# Substitutions in an antibody Fv against a dehydrogenase

Target dehydrogenase: MSDMDILAIASLSPNEREAKMGQLFQQLMPLSESEQVAALHNLIKEMAEKANDEQYKNLCLTNLKLAAALPDEELKRFLAVRMKASGELPKNLAERDLNLMQESLGEVDAQIRDKITRNMQ

Starting Fv, with each chain numbered sequentially: VH: EVQLVQSGAEVKKPGESLRISCKGSGYTFTDYDIEWVRQMPGKGLEWMGDIYPGSSYITYSPSFQGHVTISADKSISTAYLQWSSLKASDTAMYYCARSGSIILNPIDYWGQGTLVTVSS VL: DIVMTQTPLSLPVTPGEPASISCKSSQSLPKLVFRPVRLTWYLQKPGQSPQLLIYWVSNRASGVPDRFSGSGSGTDFTLKISRVEAEDVGVYYCQNEQNLILTFGQGTKLEIK

Folding the sequences together gives this model.
Amino acid sequence: MSDMDILAIASLSPNEREAKMGQLFQQLMPLSESEQVAALHNLIKEMAEKANDEQYKNLCLTNLKLAAALPDEELKRFLAVRMKASGELPKNLAERDLNLMQESLGEVDAQIRDKITRNMQ
Amino acid sequence: EVQLVQSGAEVKKPGESLRISCKGSGYTFTDYDIEWVRQMPGKGLEWMGDIYPGSSYITYSPSFQGHVTISADKSISTAYLQWSSLKASDTAMYYCARSGSIILNPIDYWGQGTLVTVSS
Amino acid sequence: DIVMTQTPLSLPVTPGEPASISCKSSQSLPKLVFRPVRLTWYLQKPGQSPQLLIYWVSNRASGVPDRFSGSGSGTDFTLKISRVEAEDVGVYYCQNEQNLILTFGQGTKLEIK
């Protein structure tokens, strides 16, 4: 049951989308790693199956911004979980997710891009 | 234990149709792709295409598009490779294989192969 | 489409000696922040189905001895065996995946001299 309609969130204004996705981050952070992977897997699967490219990029851009606000060690952990969740999808959905995440990384502010890039290791 | 069991060897004549099968067990069949790989006698491996049985999403190698049909019946955990009209040049060993996501290698378990011989 | 070219095609080796197999792609395979290089090595022993050795350029699959290693970037990738054993005979294939298309190299037959 979706209290959290990811497609509706993608269509919100940037400020509203950021606020809703920030609430998702707060709900995610106290979960175990396996629970985080499962939750993200389900969200990414819905995005990859149902969102158009504009909706998807809106979500990716907001996700990158919010993730970059985490301290470095928490960001490394989140990125590992995020990549694992995407990587466990079927190849076509994972390919779409990784391509759109990569494109979105090219579109964010340089500070966000630098923060994400240095913590992907 | 993950297994992919393929249908038995086939001897056919040019122009005949054929469908070979690949049954997966020991894992959730709809969660992984099934790849088809051709190996002509004495030659290397050639990727033919794949299917994700969970949604029936199919990708063909450009070299095989239009020449074969890939399908699956998820109710019996089985993938298929099919020709409507075989040619002598289709004589080869055909492997099915399971592939995972970005975290897992694209191909981690292989079937035993199905030898298809097409001769006049 | 990307072509994967292996050299040598035939590799006779004395047991206990090292072996090295090259795999070159027709286009650069860049490592991007969110997209690893999906370059894979398989071994097909005589009369057997292929088996996975190395994935993502350098990661050994479960059960693969540490005498096998992979490396490379851009267009140039290498599989090394530090000390060849009799059980290592067979045909080695590199494989790339890009845009959902899988491409194999031609294979390198490793034989004991």
């Amino acid at each position: 049951m979706s209290d959290m309609d990811i497609l509706a969130i993608a269509s919100l204004s940037p400020n509203e989308r950021e606020a809703k996705m920030g609430q998702l981050f707060q709900q995610l952070m106290p979960l175990s790693e396996s629970e985080q992977v499962a939750a993200l897997h389900n969200l990414i699967k819905e995005m990859a199956e149902k969102a158009n490219d504009e909706q998807y990029k809106n979500l990716c851009l907001t996700n990158l911004k919010l993730a970059a606000a985490l301290p470095d060690e928490e960001l490394k952990r989140f990125l590992a979980v995020r990549m694992k969740a995407s990587g466990e999808l079927p190849k076509n959905l994972a390919e779409r997710d990784l391509n759109l995440m990569q494109e979105s990384l090219g579109e964010v502010d340089a500070q966000i891009r630098d923060k994400i890039t240095r913590n992907m290791q | 234990e993950v297994q992919l069991v393929q249908s038995g060897a086939e001897v056919k004549k040019p122009g005949e149709s054929l469908r070979i099968s690949c049954k997966g067990s020991g894992y959730t069949f709809t969660d992984y792709d099934i790849e088809w790989v051709r190996q002509m006698p004495g030659k290397g491996l050639e990727w033919m295409g794949d299917i994700y049985p969970g949604s029936s999403y199919i990708t063909y190698s450009p070299s095989f598009q239009g020449h074969v049909t890939i399908s699956a019946d998820k109710s019996i955990s089985t993938a298929y490779l099919q020709w409507s009209s075989l040619k002598a040049s289709d004589t080869a060993m055909y492997y099915c294989a399971r592939s995972g996501s970005i975290i897992l290698n694209p191909i981690d378990y292989w079937g035993q192969g199905t030898l298809v011989t097409v001769s006049s | 489409d990307i072509v994967m070219t292996q050299t040598p095609l035939s590799l006779p080796v004395t047991p206990g000696e090292p072996a090295s197999i090259s795999c070159k792609s027709s286009q650069s395979l860049p490592k991007l922040v969110f997209r690893p290089v999906r370059l894979t090595w398989y071994l097909q022993k005589p009369g057997q189905s292929p088996q996975l050795l190395i994935y993502w350029v350098s990661n050994r699959a479960s059960g693969v001895p540490d005498r096998f290693s992979g490396s490379g970037s851009g267009t140039d990738f290498t599989l090394k065996i530090s000390r060849v054993e009799a059980e290592d005979v067979g045909v080695y294939y590199c494989q790339n995946e890009q845009n959902l298309i899988l491409t194999f190299g031609q294979g390198t037959k490793l034989e004991i001299k």

Every structure and binding effect described here comes from computation rather than measurement.

## Heavy-chain I103L

Q: Heavy-chain I103, in CDR-H3, rests against target G87. If I103L were made, would predicted binding suffer?

A: No, it is predicted to improve, and this mutant becomes the template for further substitutions. Leucine keeps the contact with target G87 and also reaches target L98. Branching farther from the backbone probably brings its methyl groups closer to that hydrophobic side chain.

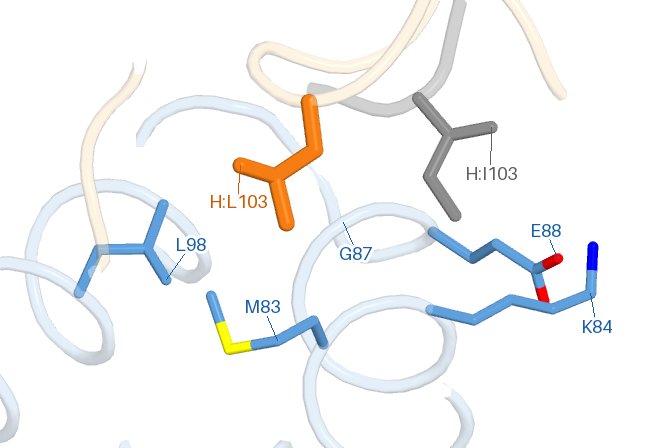
Heavy-chain I103L, with the old side chain gray, the new one orange, and target M83, K84, G87, E88 and L98 blue. These views use one predicted model apiece and draw its polar contacts as dashes; the discussion ignores those that don't recur across predictions.

## Heavy-chain S101Y / light-chain V33Q

Q: Heavy-chain S101 (CDR-H3) grazes target G87 and E88. Light-chain V33 (CDR-L1) nestles against target L105, T117 and M120, its backbone hydrogen-bonding to target Q102. Is S101Y/V33Q a stronger or weaker predicted binder than the template?

A: Much weaker in the model, so the template stands. Tyrosine finds no steady contact. Glutamine adds a hydrogen bond to target Q102 but gives up T117 and M120, while light-chain F34 loses target I116. A polar amide probably suits this largely hydrophobic patch poorly, though either substitution could be responsible.

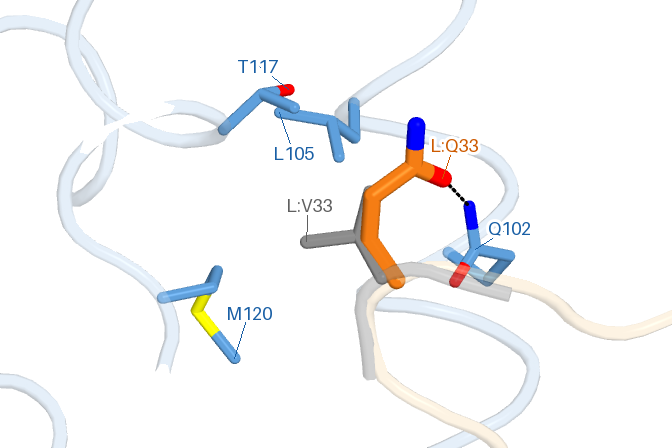
Light-chain V33Q beside target Q102, L105, T117 and M120.

## Heavy-chain Y52I / light-chain N99G

Q: Heavy-chain Y52 (CDR-H2) lies against target P90, and light-chain N99 (CDR-L3) brushes target E95. What's the binding verdict on Y52I/N99G?

A: Unfavorable: predicted binding is far weaker, and neither is kept. Isoleucine touches target P90, K91 and N92, glycine still brushes target E95, and heavy-chain I102 now meets that glutamate too. These added contacts don't explain the loss. An aromatic ring may suit proline better, or glycine may loosen its loop.

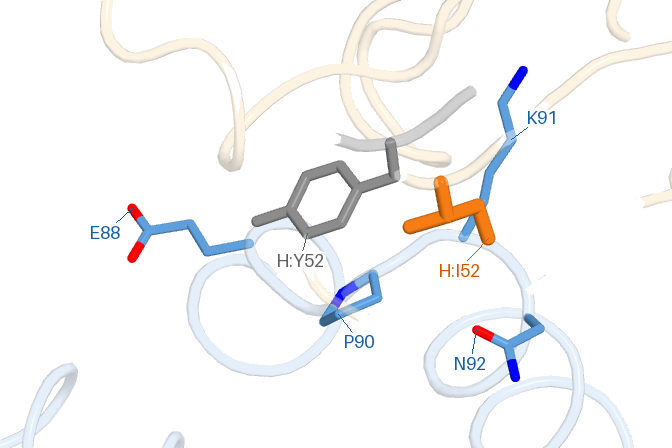
Heavy-chain Y52I near target E88, P90, K91 and N92.

## Heavy-chain Y57F/G100R / light-chain R38S

Q: Heavy-chain Y57 (CDR-H2) contacts target N92, heavy-chain G100 (CDR-H3) skims target K91, and light-chain R38 (CDR-L1) forms a salt bridge with target E95. Is it true that Y57F/G100R/R38S would leave predicted binding unaffected?

A: No, computed binding rises sharply, making this the new template. Phenylalanine retains target N92, arginine lies against target E88, and serine gives up the salt bridge. Heavy-chain L103 gains target S86, while heavy-chain L104 gains target G87 and E88. A long, positive side chain beside a glutamate may help seat CDR-H3, but no substitution here is tested alone.

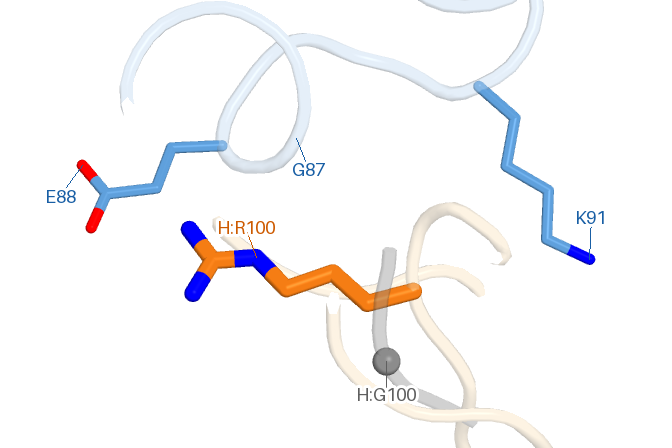
Heavy-chain G100R with target G87, E88 and K91.

## Heavy-chain Y32A

Q: Heavy-chain Y32, in CDR-H1, has no lasting contact with the target. Does Y32A enhance predicted binding?

A: No, it greatly reduces predicted binding and is discarded. Alanine makes no steady contact either, and heavy-chain R100 loses its packing against target E88. The tyrosine ring may therefore support CDR-H3 from behind the interface.

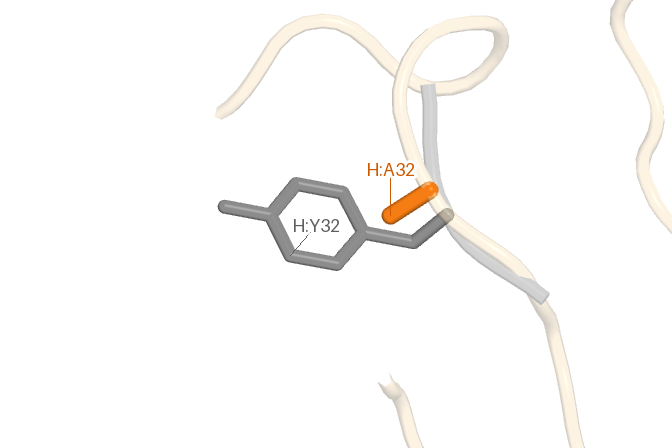
Heavy-chain Y32A, with no target residue near enough to draw.

## Heavy-chain S99G/R100K

Q: In CDR-H3, heavy-chain S99 lightly touches target K91, and heavy-chain R100 leans on target E88. If S99G/R100K were made, would predicted binding suffer?

A: Yes, it is expected to suffer badly, so the template stays. Glycine has no stable contact, although lysine still meets target E88 and hydrogen-bonds to its backbone. Keeping the charge is not enough in this pair: arginine's broad, flat tip may matter, or glycine may make the loop too flexible.

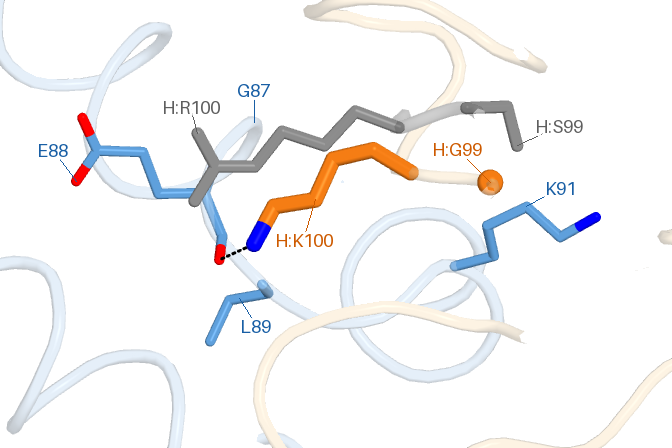
Heavy-chain S99G/R100K alongside target G87, E88, L89 and K91.

## Heavy-chain D50E/Y52K/S101N

Q: Heavy-chain D50 (CDR-H2) forms a salt bridge with target K91, while heavy-chain Y52 and S101 touch target P90 and G87, respectively. Is D50E/Y52K/S101N predicted to bind more strongly or more weakly than the template?

A: Far more weakly in the model, and all three are dropped. Glutamate keeps the bridge, lysine trades target P90 for L89 and the G87 backbone, and asparagine makes only glancing contact. Heavy-chain D33 loses its packing against target K91, heavy-chain E35 loses its bridge to it, and heavy-chain F57 shifts from target N92 to P90. A longer acid and an added positive charge plausibly disturb the acidic cluster around target K91.

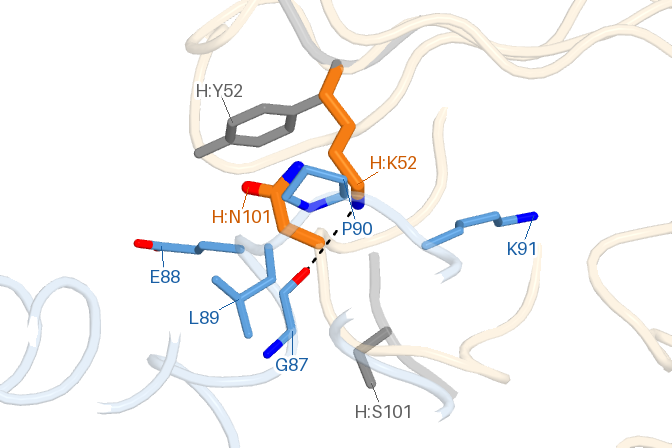
Heavy-chain Y52K/S101N near target G87, E88, L89, P90 and K91, with the old binder overlaid on the new pose.

## Heavy-chain S101Y/L104I

Q: Heavy-chain S101 and L104, both in CDR-H3, sit against target G87, and the leucine also reaches target E88. Does S101Y/L104I enhance predicted binding?

A: No, modelled binding falls steeply, leaving the template unchanged. Tyrosine still touches target G87, but isoleucine has no steady contact, and heavy-chain L103 loses target S86. Isoleucine's early branch or tyrosine's bulk may keep the loop from lying closely along the helix.

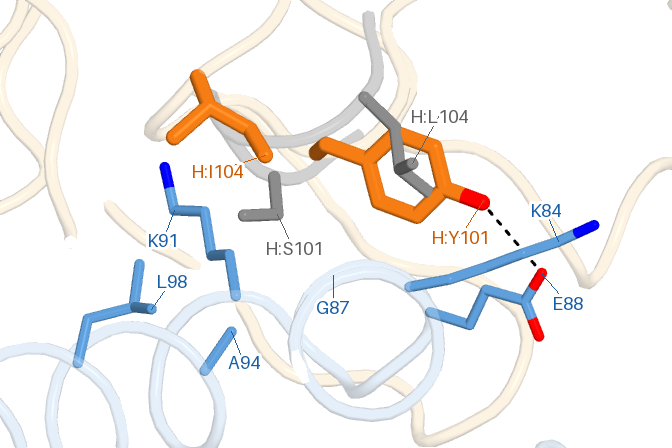
Heavy-chain S101Y/L104I with target K84, G87, E88, K91, A94 and L98.

## Light-chain Q98K

Q: Light-chain Q98, in CDR-L3, makes no sustained target contact. What's the binding verdict on Q98K?

A: Unfavorable: predicted binding is weaker, so glutamine stays. Lysine also lacks a steady partner, and the contacts offer no explanation. Possibly its charge offsets that of neighboring light-chain E97, which pairs with target K91.

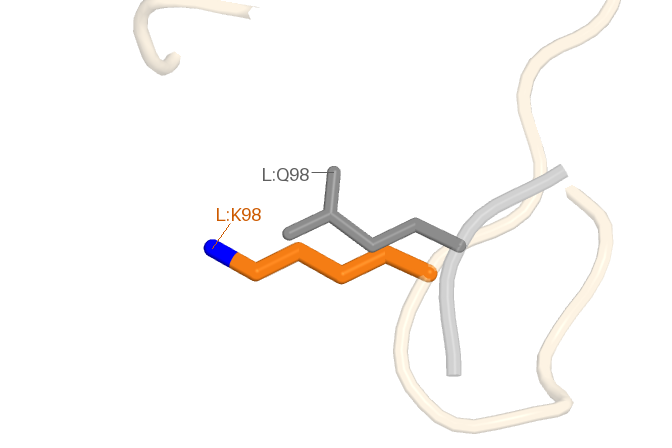
Light-chain Q98K, with no target residue close enough to show.

## Heavy-chain Y52H/R100P/S101T

Q: Heavy-chain Y52 (CDR-H2), R100 and S101 (CDR-H3) meet target P90, E88 and G87, respectively. Does Y52H/R100P/S101T enhance predicted binding?

A: No, it is predicted to reduce binding severely, and the template holds. Histidine keeps target P90, and threonine and heavy-chain I102 hydrogen-bond to the backbone of target G87. However, proline loses target E88, and heavy-chain L103 loses target M83, S86 and G87. Proline's constrained backbone may reshape CDR-H3 at a cost the new bonds cannot repay, though the other substitutions may contribute.

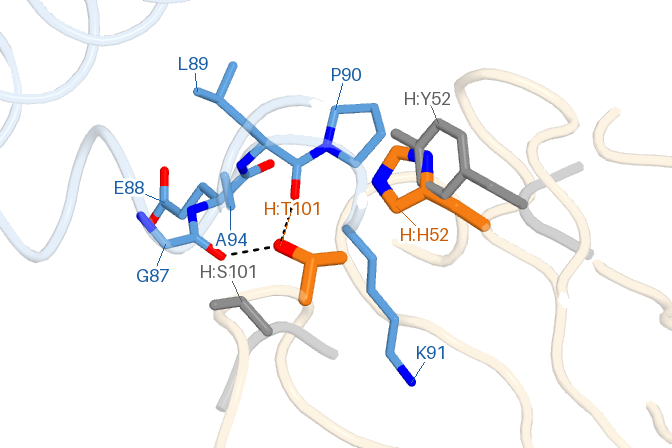
Heavy-chain Y52H/S101T beside target G87, E88, L89, P90, K91 and A94.

## Heavy-chain D33E/D50E

Q: Heavy-chain D33 (CDR-H1) presses against target K91, and heavy-chain D50 (CDR-H2) forms a salt bridge with it. If D33E/D50E were made, would predicted binding suffer?

A: Yes, the predicted loss is large, so both aspartates remain. The glutamates preserve those contacts, and heavy-chain E33 adds a hydrogen bond to the backbone of target K91. Yet heavy-chain R100 loses target E88, and heavy-chain L104 loses target G87 and E88. The longer acids may nudge the target away from CDR-H3.

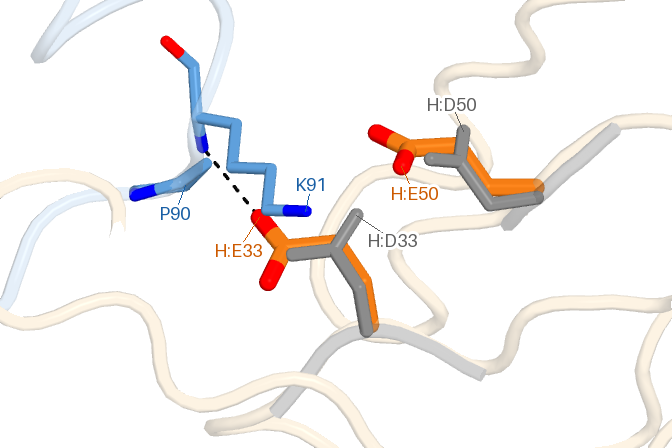
Heavy-chain D33E/D50E with target P90 and K91.

## Light-chain L32G/L102I

Q: Light-chain L32 (CDR-L1) rests on target Q102, and light-chain L102 (CDR-L3) just reaches target K91. Is L32G/L102I a stronger or weaker predicted binder than the template?

A: Stronger in the model, and it becomes the template. Glycine only grazes target Q102, and isoleucine only grazes target K91, so the contacts don't account for the gain. Glycine might let CDR-L1 settle with less strain, but the two effects cannot be separated.

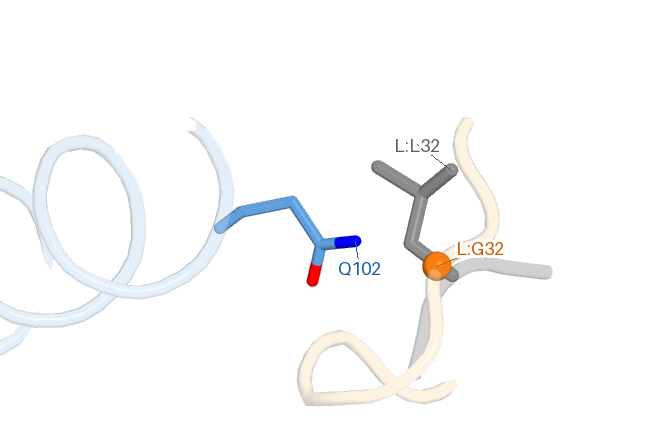
Light-chain L32G next to target Q102.

## Light-chain F34L

Q: Light-chain F34 (CDR-L1) sits among target M83, M101, L105, I116 and M120, its backbone hydrogen-bonding to target Q102. What's the binding verdict on F34L?

A: Unfavorable: computed binding is much weaker, and phenylalanine is retained. Leucine keeps the hydrogen bond and most contacts, adding packing against target Q102 but missing I116. Though hydrophobic, it probably fills this pocket between helices less completely.

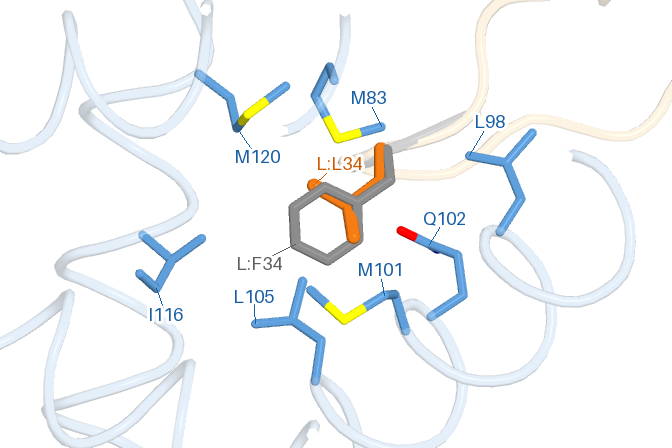
Light-chain F34L among target M83, L98, M101, Q102, L105, I116 and M120.

## Light-chain F34H

Q: Light-chain F34 occupies that same pocket of target methionines, leucine and isoleucine. Is it true that F34H would leave predicted binding unaffected?

A: No, predicted binding drops sharply, and the template is kept. The mutant cannot be placed reliably on the target, so its contacts are unknown. Histidine is aromatic but smaller and more polar; together with F34L, this suggests the pocket needs both bulk and hydrophobicity.

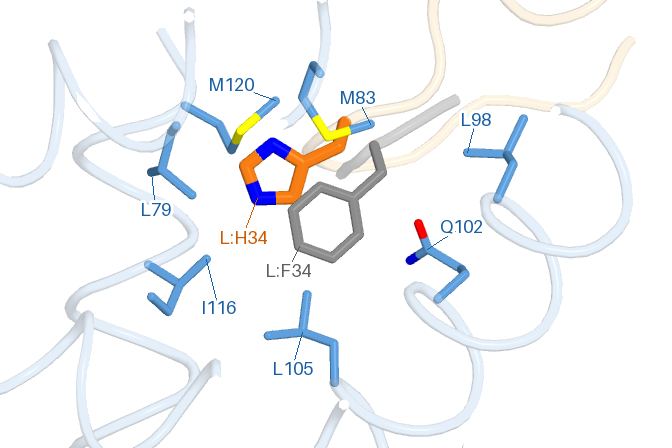
Light-chain F34H overlaid on the earlier design's pose, with target L79, M83, L98, Q102, L105, I116 and M120.

## The final design and what the target wants

The best design combines heavy-chain Y57F/G100R/I103L with light-chain L32G/R38S/L102I. It is predicted to bind far better than the starting Fv, and its interface is modelled with confidence.

Final Fv: VH: EVQLVQSGAEVKKPGESLRISCKGSGYTFTDYDIEWVRQMPGKGLEWMGDIYPGSSFITYSPSFQGHVTISADKSISTAYLQWSSLKASDTAMYYCARSRSILLNPIDYWGQGTLVTVSS VL: DIVMTQTPLSLPVTPGEPASISCKSSQSLPKGVFRPVSLTWYLQKPGQSPQLLIYWVSNRASGVPDRFSGSGSGTDFTLKISRVEAEDVGVYYCQNEQNLIITFGQGTKLEIK

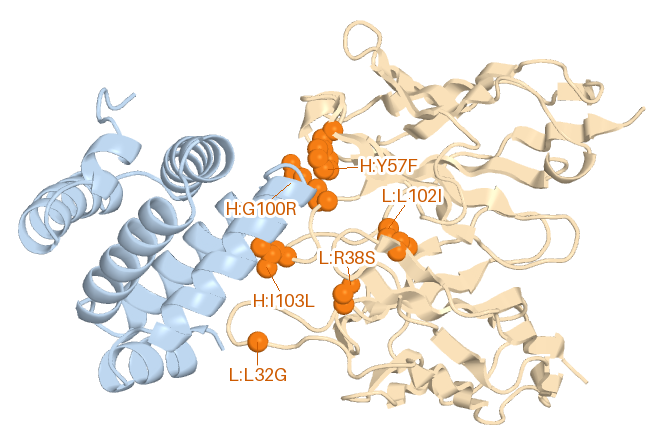
The final complex, with the target pale blue, the binder pale orange, and side chains that differ from the start as orange spheres.

The predictions favor a large, nonpolar ring at light-chain 34 and a hydrophobic neighbor such as V33, both with backbone hydrogen bonds to target Q102. Around target K91, they favor an acidic cluster of heavy-chain D33, E35 and D50 with light-chain E97, joined by a hydrogen bond from heavy-chain S99. Nearby, aromatic heavy-chain Y52 and F57 cover target P90 and N92, while light-chain R35 pairs with target E95 and light-chain L100 lies against it.

Along the target helix bearing G87 and E88, the models prefer arginine at heavy-chain 100, a small serine at 101, and leucines at 103 and 104, apparently supported by heavy-chain Y32. Several of these preferences rest on combined substitutions or on contacts alone.

The predictions argue against smaller or polar residues in the hydrophobic pocket, longer acids or added lysines around the acidic cluster, and changes that lift CDR-H3 off its helix, even when they bring an extra hydrogen bond.